# Designing a minibinder against a Falkowbacteria response regulatory domain

The target is a response regulatory domain-containing protein from Candidatus Falkowbacteria.

Target sequence: MKEKKKANVLLVDSDKISLMYYGEILKNYFTNIYKTENGQSAKGIISQLEDKQACFDLAIIYNKLDDMPGQEICQLVRAKNQKAKIITVTTNPFSYKIANARAEGFDNYLLKPVTVQKFLEVIRD

Starting binder sequence: MTAKERGKLFLKLGTEYGERHEKLQIENAMKYLGLTEEEAKELIAPMMNQFFKDVKEIAESIAKEN

Predicted complex (target, then binder):
């Protein structure tokens, strides 16, 4: 088994199946994975890490959260770690592009359904 | 959990994830491209077939680990 990276990873997605699927992919590569189902829960976890003087190094954020725009969580993660890799996930391949993601503060985007190969390509860079 | 059990779990999760989001992709193709449901299914099918094939192959690879 390859050595896992010591990194704090935030997953934000209202779909529990998506969270479990991403978690299974990522647990072979990262030690600390935090699954949250909405923006309010994500804010709470970010605050808890801040209380421990820690921040997220990687965030995977669904762009259509039920309670707030994913951009809001992106801004919070970036504020605590300017070097964080923050990736949005979208279901809309027809109107959402890299320019949209970057305008919202994300480094890149993934299209659902996300393949393992594409997931790993995006998070490595 | 054994390697076989991990492989079965991955297959289950990947299949459920794919099926859920296939429905969403069909809906998006209908909405944004103006396609009928049947046209949208035909458009999406090659990508989804490859997705499910990849999930199956990865699950099998996991199951062979010791």
């Amino acid at each position: 088994m390859k050595e896992k990276k010591k990194a704090n990873v935030l997953l934000v997605d209202s779909d529990k199946i998506s969270l479990m699927y991403y978690g299974e992919i990522l647990k072979n590569y990262f030690t600390n994975i935090y699954k949250t189902e909405n923006g309010q829960s994500a804010k709470g976890i970010i605050s808890q890490l801040e209380d421990k003087q820690a921040c997220f190094d990687l965030a995977i954020i669904y762009n259509k959260l039920d309670d707030m725009p994913g951009q809001e969580i992106c801004q919070l993660v970036r504020a605590k770690n300017q070097k964080a890799k923050i990736i949005t996930v979208t279901t809309n391949p027809f109107s959402y592009k890299i320019a949209n993601a970057r305008a919202e503060g994300f480094d890149n985007y993934l299209l659902k359904p996300v393949t393992v190969q594409k997931f790993l390509e995006v998070i490595r860079d | 959990m054994t390697a076989k059990e991990r492989g079965k779990l991955f297959l289950k999760l990947g299949t459920e994830y794919g099926e859920r989001h296939e429905k969403l992709q069909i809906e998006n193709a209908m909405k944004y491209l103006g396609l009928t449901e049947e046209e949208a299914k035909e458009l999406i099918a090659p990508m989804m077939n490859q997705f499910f094939k990849d999930v199956k192959e990865i699950a099998e690879s996991i199951a062979k680990e010791n």

Nothing here was measured, and every structure and effect on binding is a prediction.

## Trial 1: L24I

Binder L24, in the first helix, only grazed target T91. Changing it to isoleucine left predicted affinity about the same, and the starting design was kept. I24 sat more firmly against T91, but binder Q25 and A29 lost their contacts with target P93 and F94, which may have cancelled the gain.

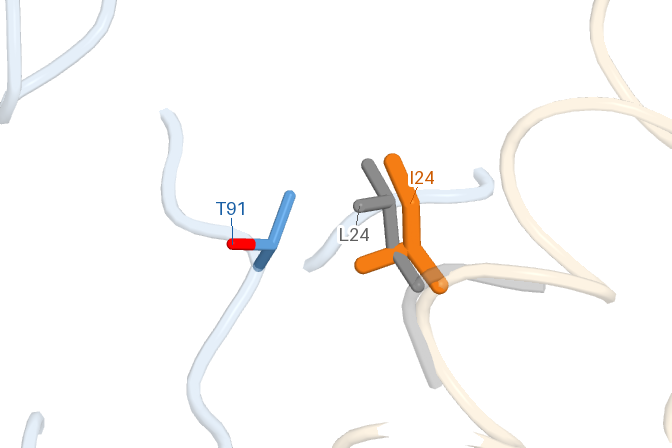
L24I beside target T91, with the old side chain in gray, the new one in orange and target residues in blue. In every panel, a dashed line is a polar contact in that particular model; some don't hold up in repeat predictions, and the text doesn't count them.

## Trial 2: A29N

Binder A29, further along that helix, rested against target F94. With asparagine there, predicted affinity rose, and this became the best design so far. N29 itself hardly reached F94. Elsewhere, binder F10 gained target M20 and binder L13 and Y17 gained target I17, while Y17 gave up target S18, Y21 and Y22. That rearrangement may have helped, but the local contacts do not explain the improvement.

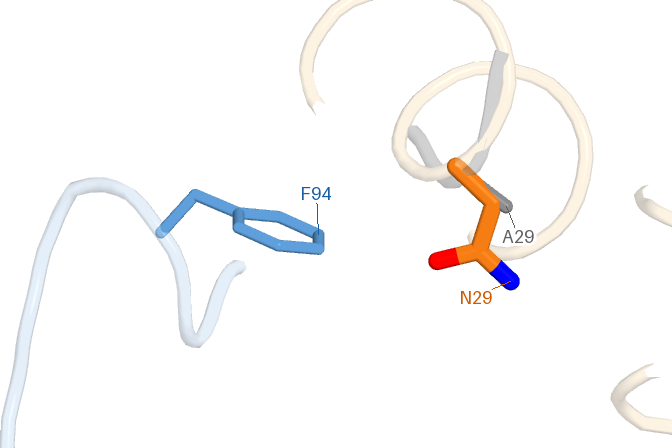
A29N near target F94, with the old binder superimposed on the new model.

## Trial 3: F51P

Binder F51, in the second helix, lay against target Y21, P113 and V114. The proline variant was predicted to bind far more weakly and was dropped. P51 touched only target T115, and the binder shifted on the target. Proline probably cost both the broad aromatic contact and the regularity of the helix, since it cannot donate a backbone hydrogen bond.

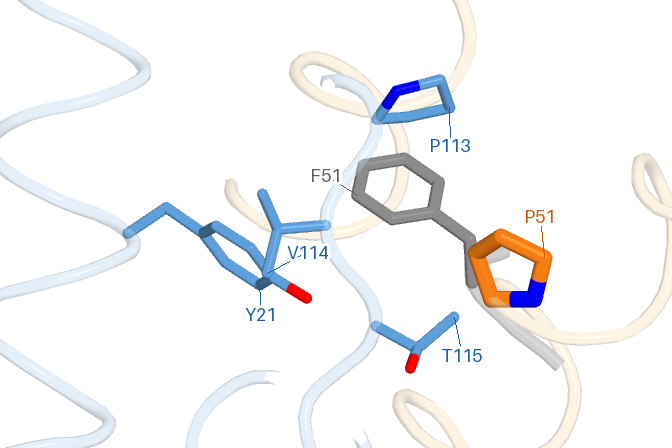
F51P with target Y21, P113, V114 and T115.

## Trial 4: Q25W+N28K+M48E

Binder Q25 touched target L111 and hydrogen-bonded to the backbone of K112. Binder N28 bonded to the backbone of target T91 and touched F94, while binder M48 lay on target P113. Predicted affinity fell sharply with the three substitutions, which were discarded.

W25 contacted target P93, K112 and P113, and K28 leaned on T91, but both backbone hydrogen bonds were gone. E48 made no lasting contact. Losing those bonds and putting a charge near a nonpolar proline are both plausible costs, though the trial cannot separate them.

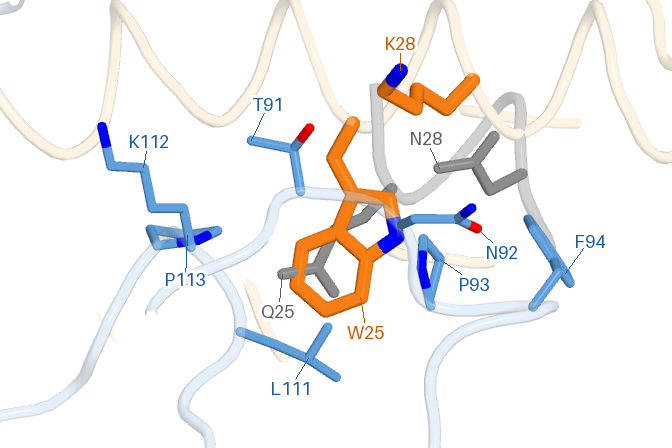
Q25W+N28K beside target T91, P93, F94, L111, K112 and P113.

## Trial 5: D54N

Binder D54, in the second helix, touched target V116 and hydrogen-bonded to its backbone. Asparagine made little difference to predicted affinity, so the A29N design remained the best so far. N54 had no persistent target contact, while binder F10 picked up V116 and binder L9 and L13 reached target E24. The aspartate's hydrogen bond was apparently dispensable, or was offset by these changes.

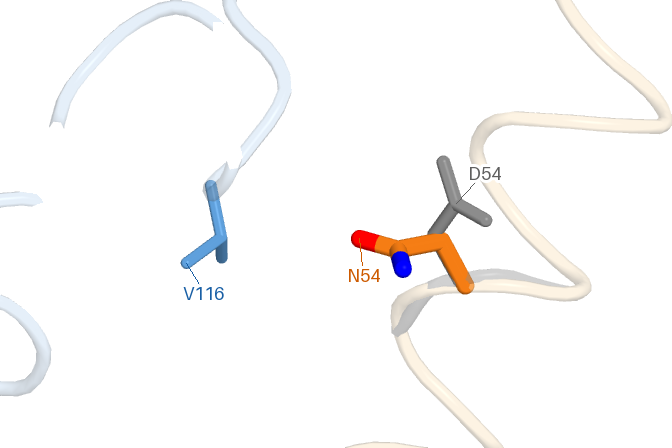
D54N near target V116, with the old binder overlaid on the new model.

## Trial 6: Q50V

Binder Q50 lay against target T115. Valine made a poorer predicted binder and was not kept. V50 no longer held any target residue. It is probably too short to span the gap, and its branching near the backbone also suits a helix less well than glutamine does.

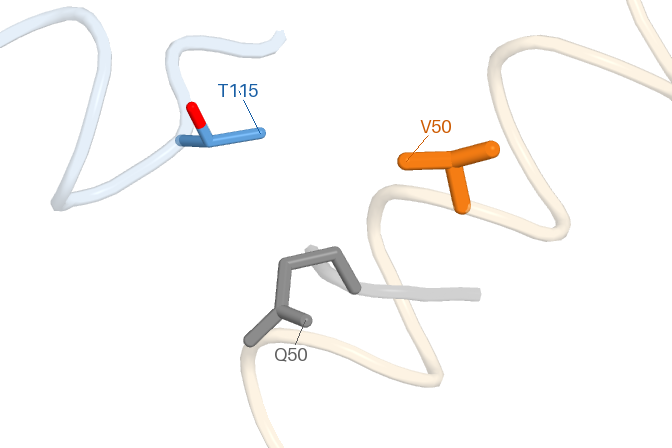
Q50V beside target T115.

## Trial 7: F10Y+Y32L+F51G

These substitutions replaced three binder aromatics: F10, against target M20, Y21 and E24; Y32, against target F94; and F51, against target Y21, P113 and V114. Together they were expected to reduce affinity greatly, and none was retained. The binder could not be placed reliably, so its new contacts are unknown. Stripping F51 down to glycine is a reasonable suspect given trial 3, but the other changes may have contributed.

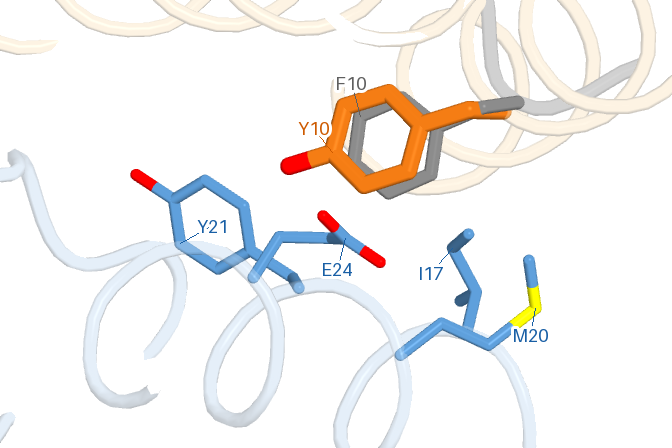
F10Y with target I17, M20, Y21 and E24, the variant superimposed on the earlier design's model.

## Trial 8: N28E+Y32E+M47Y

Binder N28 bonded to the target T91 backbone and, like binder Y32, touched target F94. Binder M47 contacted target T115. The variant was predicted to bind more weakly and was set aside.

It did form attractive interactions. E28 made a salt bridge with target K64 and a hydrogen bond to T91, and Y47 contacted P113 and T115 while bonding to the P113 backbone. However, E32 merely brushed target N92, and neither glutamate covered F94. The new polar contacts may not have repaid the loss of cover on that ring.

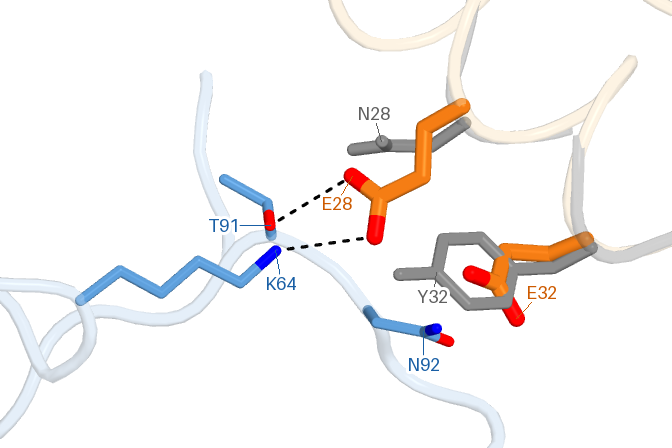
N28E+Y32E with target K64, T91 and N92, the old binder overlaid on the new model.

## Trial 9: Y32V+L33E+D54I

Binder Y32 and L33 both lay against target F94, and binder D54 held target V116. Predicted affinity fell, and the substitutions were not carried forward. V32 and E33 lost steady contact with the target, I54 only skimmed T115, and the binder moved. Uncovering F94 again looks costly, although I54 could share the blame.

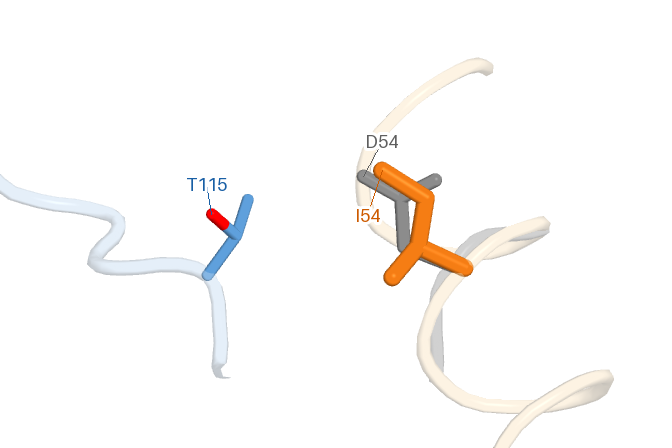
D54I near target T115, with the old binder superimposed on the new model.

## Trial 10: F51H

This trial put histidine in place of binder F51, which spanned target Y21, P113 and V114. It gave a poorer predicted binder, so phenylalanine stayed. H51 kept Y21 but lost the other two, and binder R6 came close to the like charge of target K27. A smaller, more polar ring seems to fill this nonpolar site only partly, though the penalty was milder than with proline.

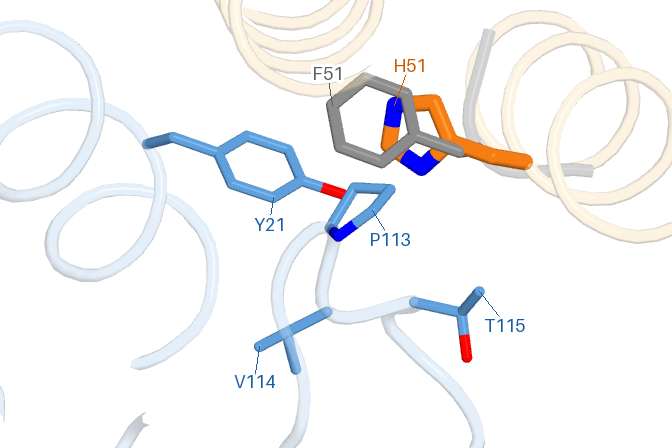
F51H with target Y21, P113, V114 and T115.

## Trial 11: K8E

Binder K8, early in the first helix, had no steady contact with the target. Reversing its charge was expected to enhance affinity, and K8E joined A29N in the best design so far. E8 made no contact either, while binder Y17 traded target K112 and P113 for S18. The contacts offer no clear explanation. A more favorable overall charge or a steadier helix is possible.

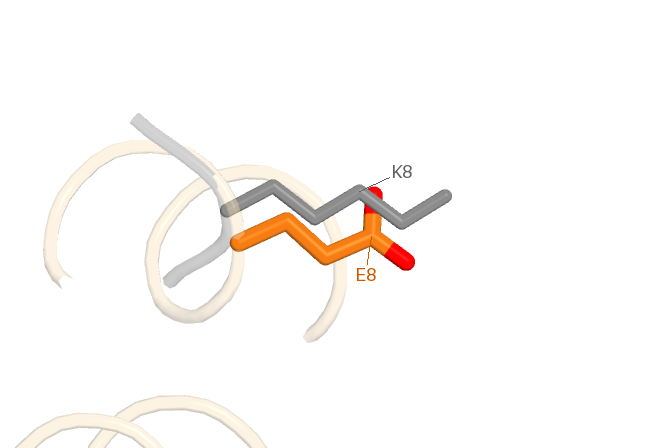
K8E, with no target residue near enough to be drawn.

## Trial 12: L24F+Q25E+L33Y

Binder L24 touched target T91, Q25 touched target L111 and bonded to the K112 backbone, and L33 touched target F94. The variant was predicted to bind more weakly and was dropped. F24 and Y33 kept their partners, but E25 only grazed T91 and the binder shifted. A charged glutamate cannot donate a hydrogen bond as glutamine's amide can, which may explain the lost link to K112. The two bulkier rings could also have displaced the helix.

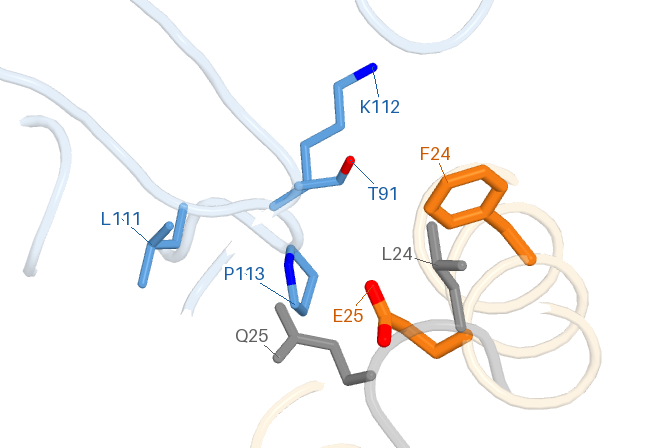
Q25E+L24F with target T91, L111, K112 and P113.

## Trial 13: F10N+D54N+E65N

Binder F10 covered target M20, Y21 and E24, and binder D54 held target V116. Binder E65, in the terminal loop, formed a salt bridge with target K27 while lying near the like-charged E24. Predicted affinity fell steeply, and the variant was discarded.

N10 made only glancing contact with target Y21, E24 and I25. N54 hydrogen-bonded to target Q117, and N65 lost the salt bridge. Since D54N alone had been neutral, the loss of the F10 ring or the E65 charge is the likelier cause.

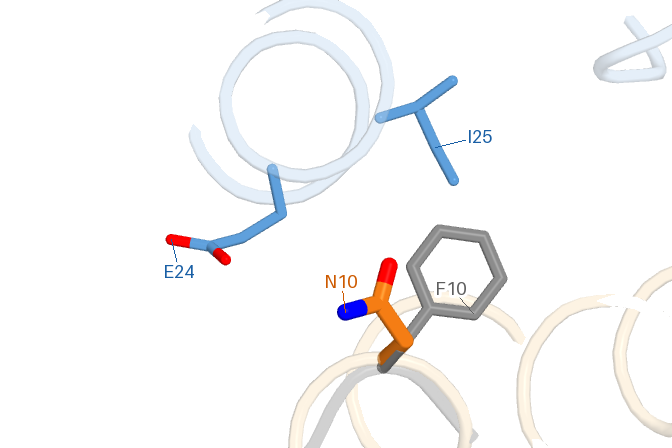
F10N with target E24 and I25, the old binder overlaid on the new model.

## Trial 14: N29P

Binder N29 lay at the fringe of target F94. Proline here made a much poorer predicted binder, and asparagine was retained. P29 brushed F94 just as lightly, so direct contact hardly changed. More likely, proline strained the stretch of helix that presents binder Q25, N28, Y32 and L33, which alanine and asparagine could both support.

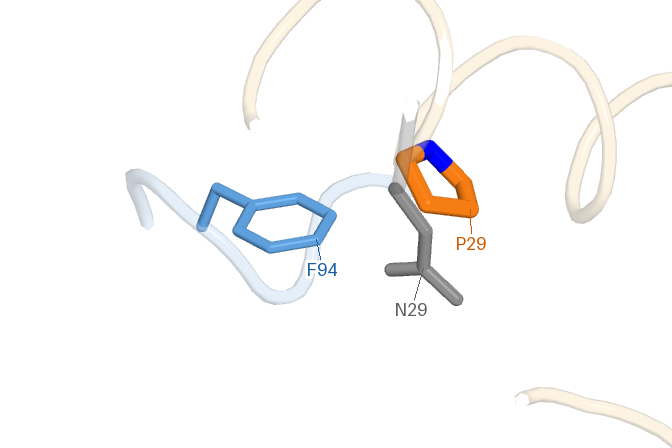
N29P beside target F94.

## Trial 15: L13M+M47F+I62Q

Binder L13 contacted target I17 and M20, binder M47 contacted target P113 and T115, and binder I62 contacted target E24. The combination was expected to reduce affinity greatly and was not kept. M13 retained only M20, F47 kept both partners, and Q62 left E24 and scarcely reached target N28. These modest losses do not readily account for so large a fall, and no single substitution can be blamed.

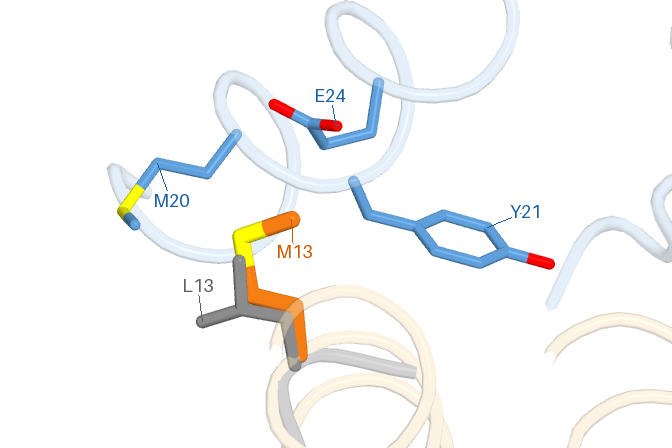
L13M with target M20, Y21 and E24, the old binder superimposed on the new model.

## Trial 16: L13F+G14V+M48I

Binder L13 lay against target I17 and M20, its neighbor G14 just reached I17, and binder M48 rested on target P113. This variant was predicted to bind more tightly and became the best design so far.

F13 contacted I17, V14 contacted both I17 and target Y21, and I48 kept P113. Binder N29 also settled against target F94. Valine plausibly filled a nonpolar gap left by glycine, but the gain belongs to the three substitutions together.

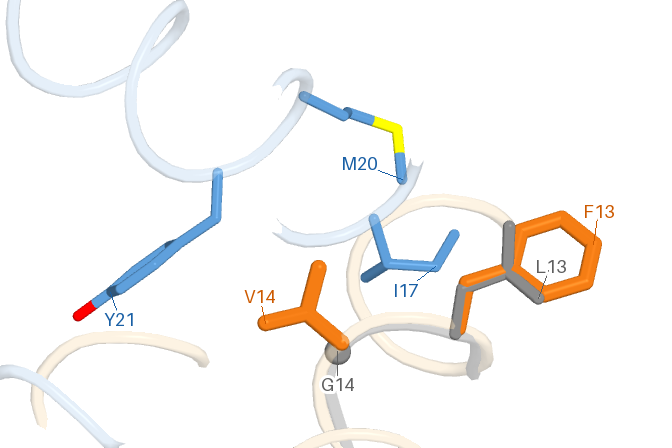
L13F+G14V with target I17, M20 and Y21.

## Trial 17: D54L

Binder D54 still touched target V116 and bonded to its backbone. With leucine, predicted affinity fell, and aspartate was kept. L54 touched V116 without the hydrogen bond, and binder F10 and V14 lost target M20 and I17, respectively. Asparagine had lost the same bond at no evident cost, so the problem may be a bulky nonpolar side chain at this position. That would also fit the isoleucine in trial 9.

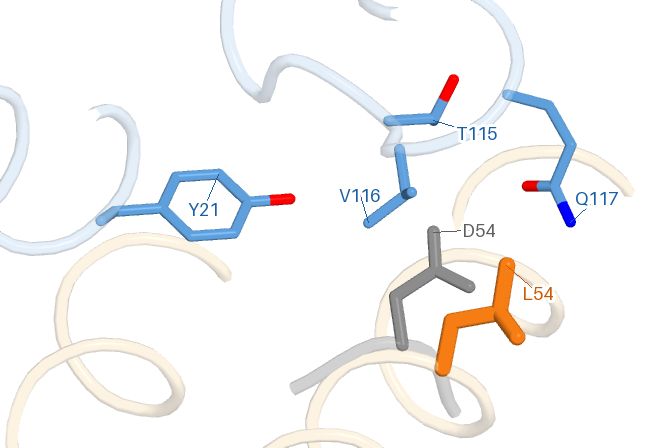
D54L with target Y21, T115, V116 and Q117.

## The final design

The best design overall came from trial 16 and carried K8E+L13F+G14V+A29N+M48I. It was a far better predicted binder than the starting design, and its interface was modelled with confidence.

Final binder sequence: MTAKERGELFLKFVTEYGERHEKLQIENNMKYLGLTEEEAKELIAPMINQFFKDVKEIAESIAKEN

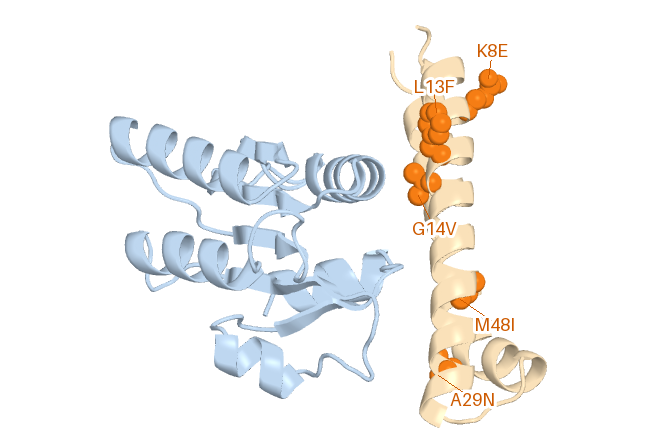
The whole final complex, with the target in pale blue, the binder in pale orange and side chains that differ from the start as orange spheres.

## What this target wants from a binder

The predictions favor nonpolar cover over target I17, M20, Y21 and P113, supplied by binder F10, F13, V14, M47, I48 and F51. The evidence is clearest at position 51, where phenylalanine outdid both histidine and proline. They also favor large side chains with nonpolar surface at binder 32 and 33, against target F94, although those positions were changed only in combinations.

Among the polar contacts, the models favor keeping the amides of binder Q25 and N28, which bond to the target backbone at T91 and K112, again on evidence from combined substitutions. They favor a long side chain at binder 50 to reach target T115, and a small polar one at 54 beside target V116. Binder Y17, bonded to target S18, and R20, paired with target D15, were never varied, while the salt bridge from binder E65 to target K27 was never tested alone. Binder E8 and N29 each improved the prediction for reasons their contacts leave open.

The predictions argue against proline within the helices, shrinking the interface aromatics, and trading nonpolar cover or backbone hydrogen bonds for charged side chains, even when a new salt bridge forms.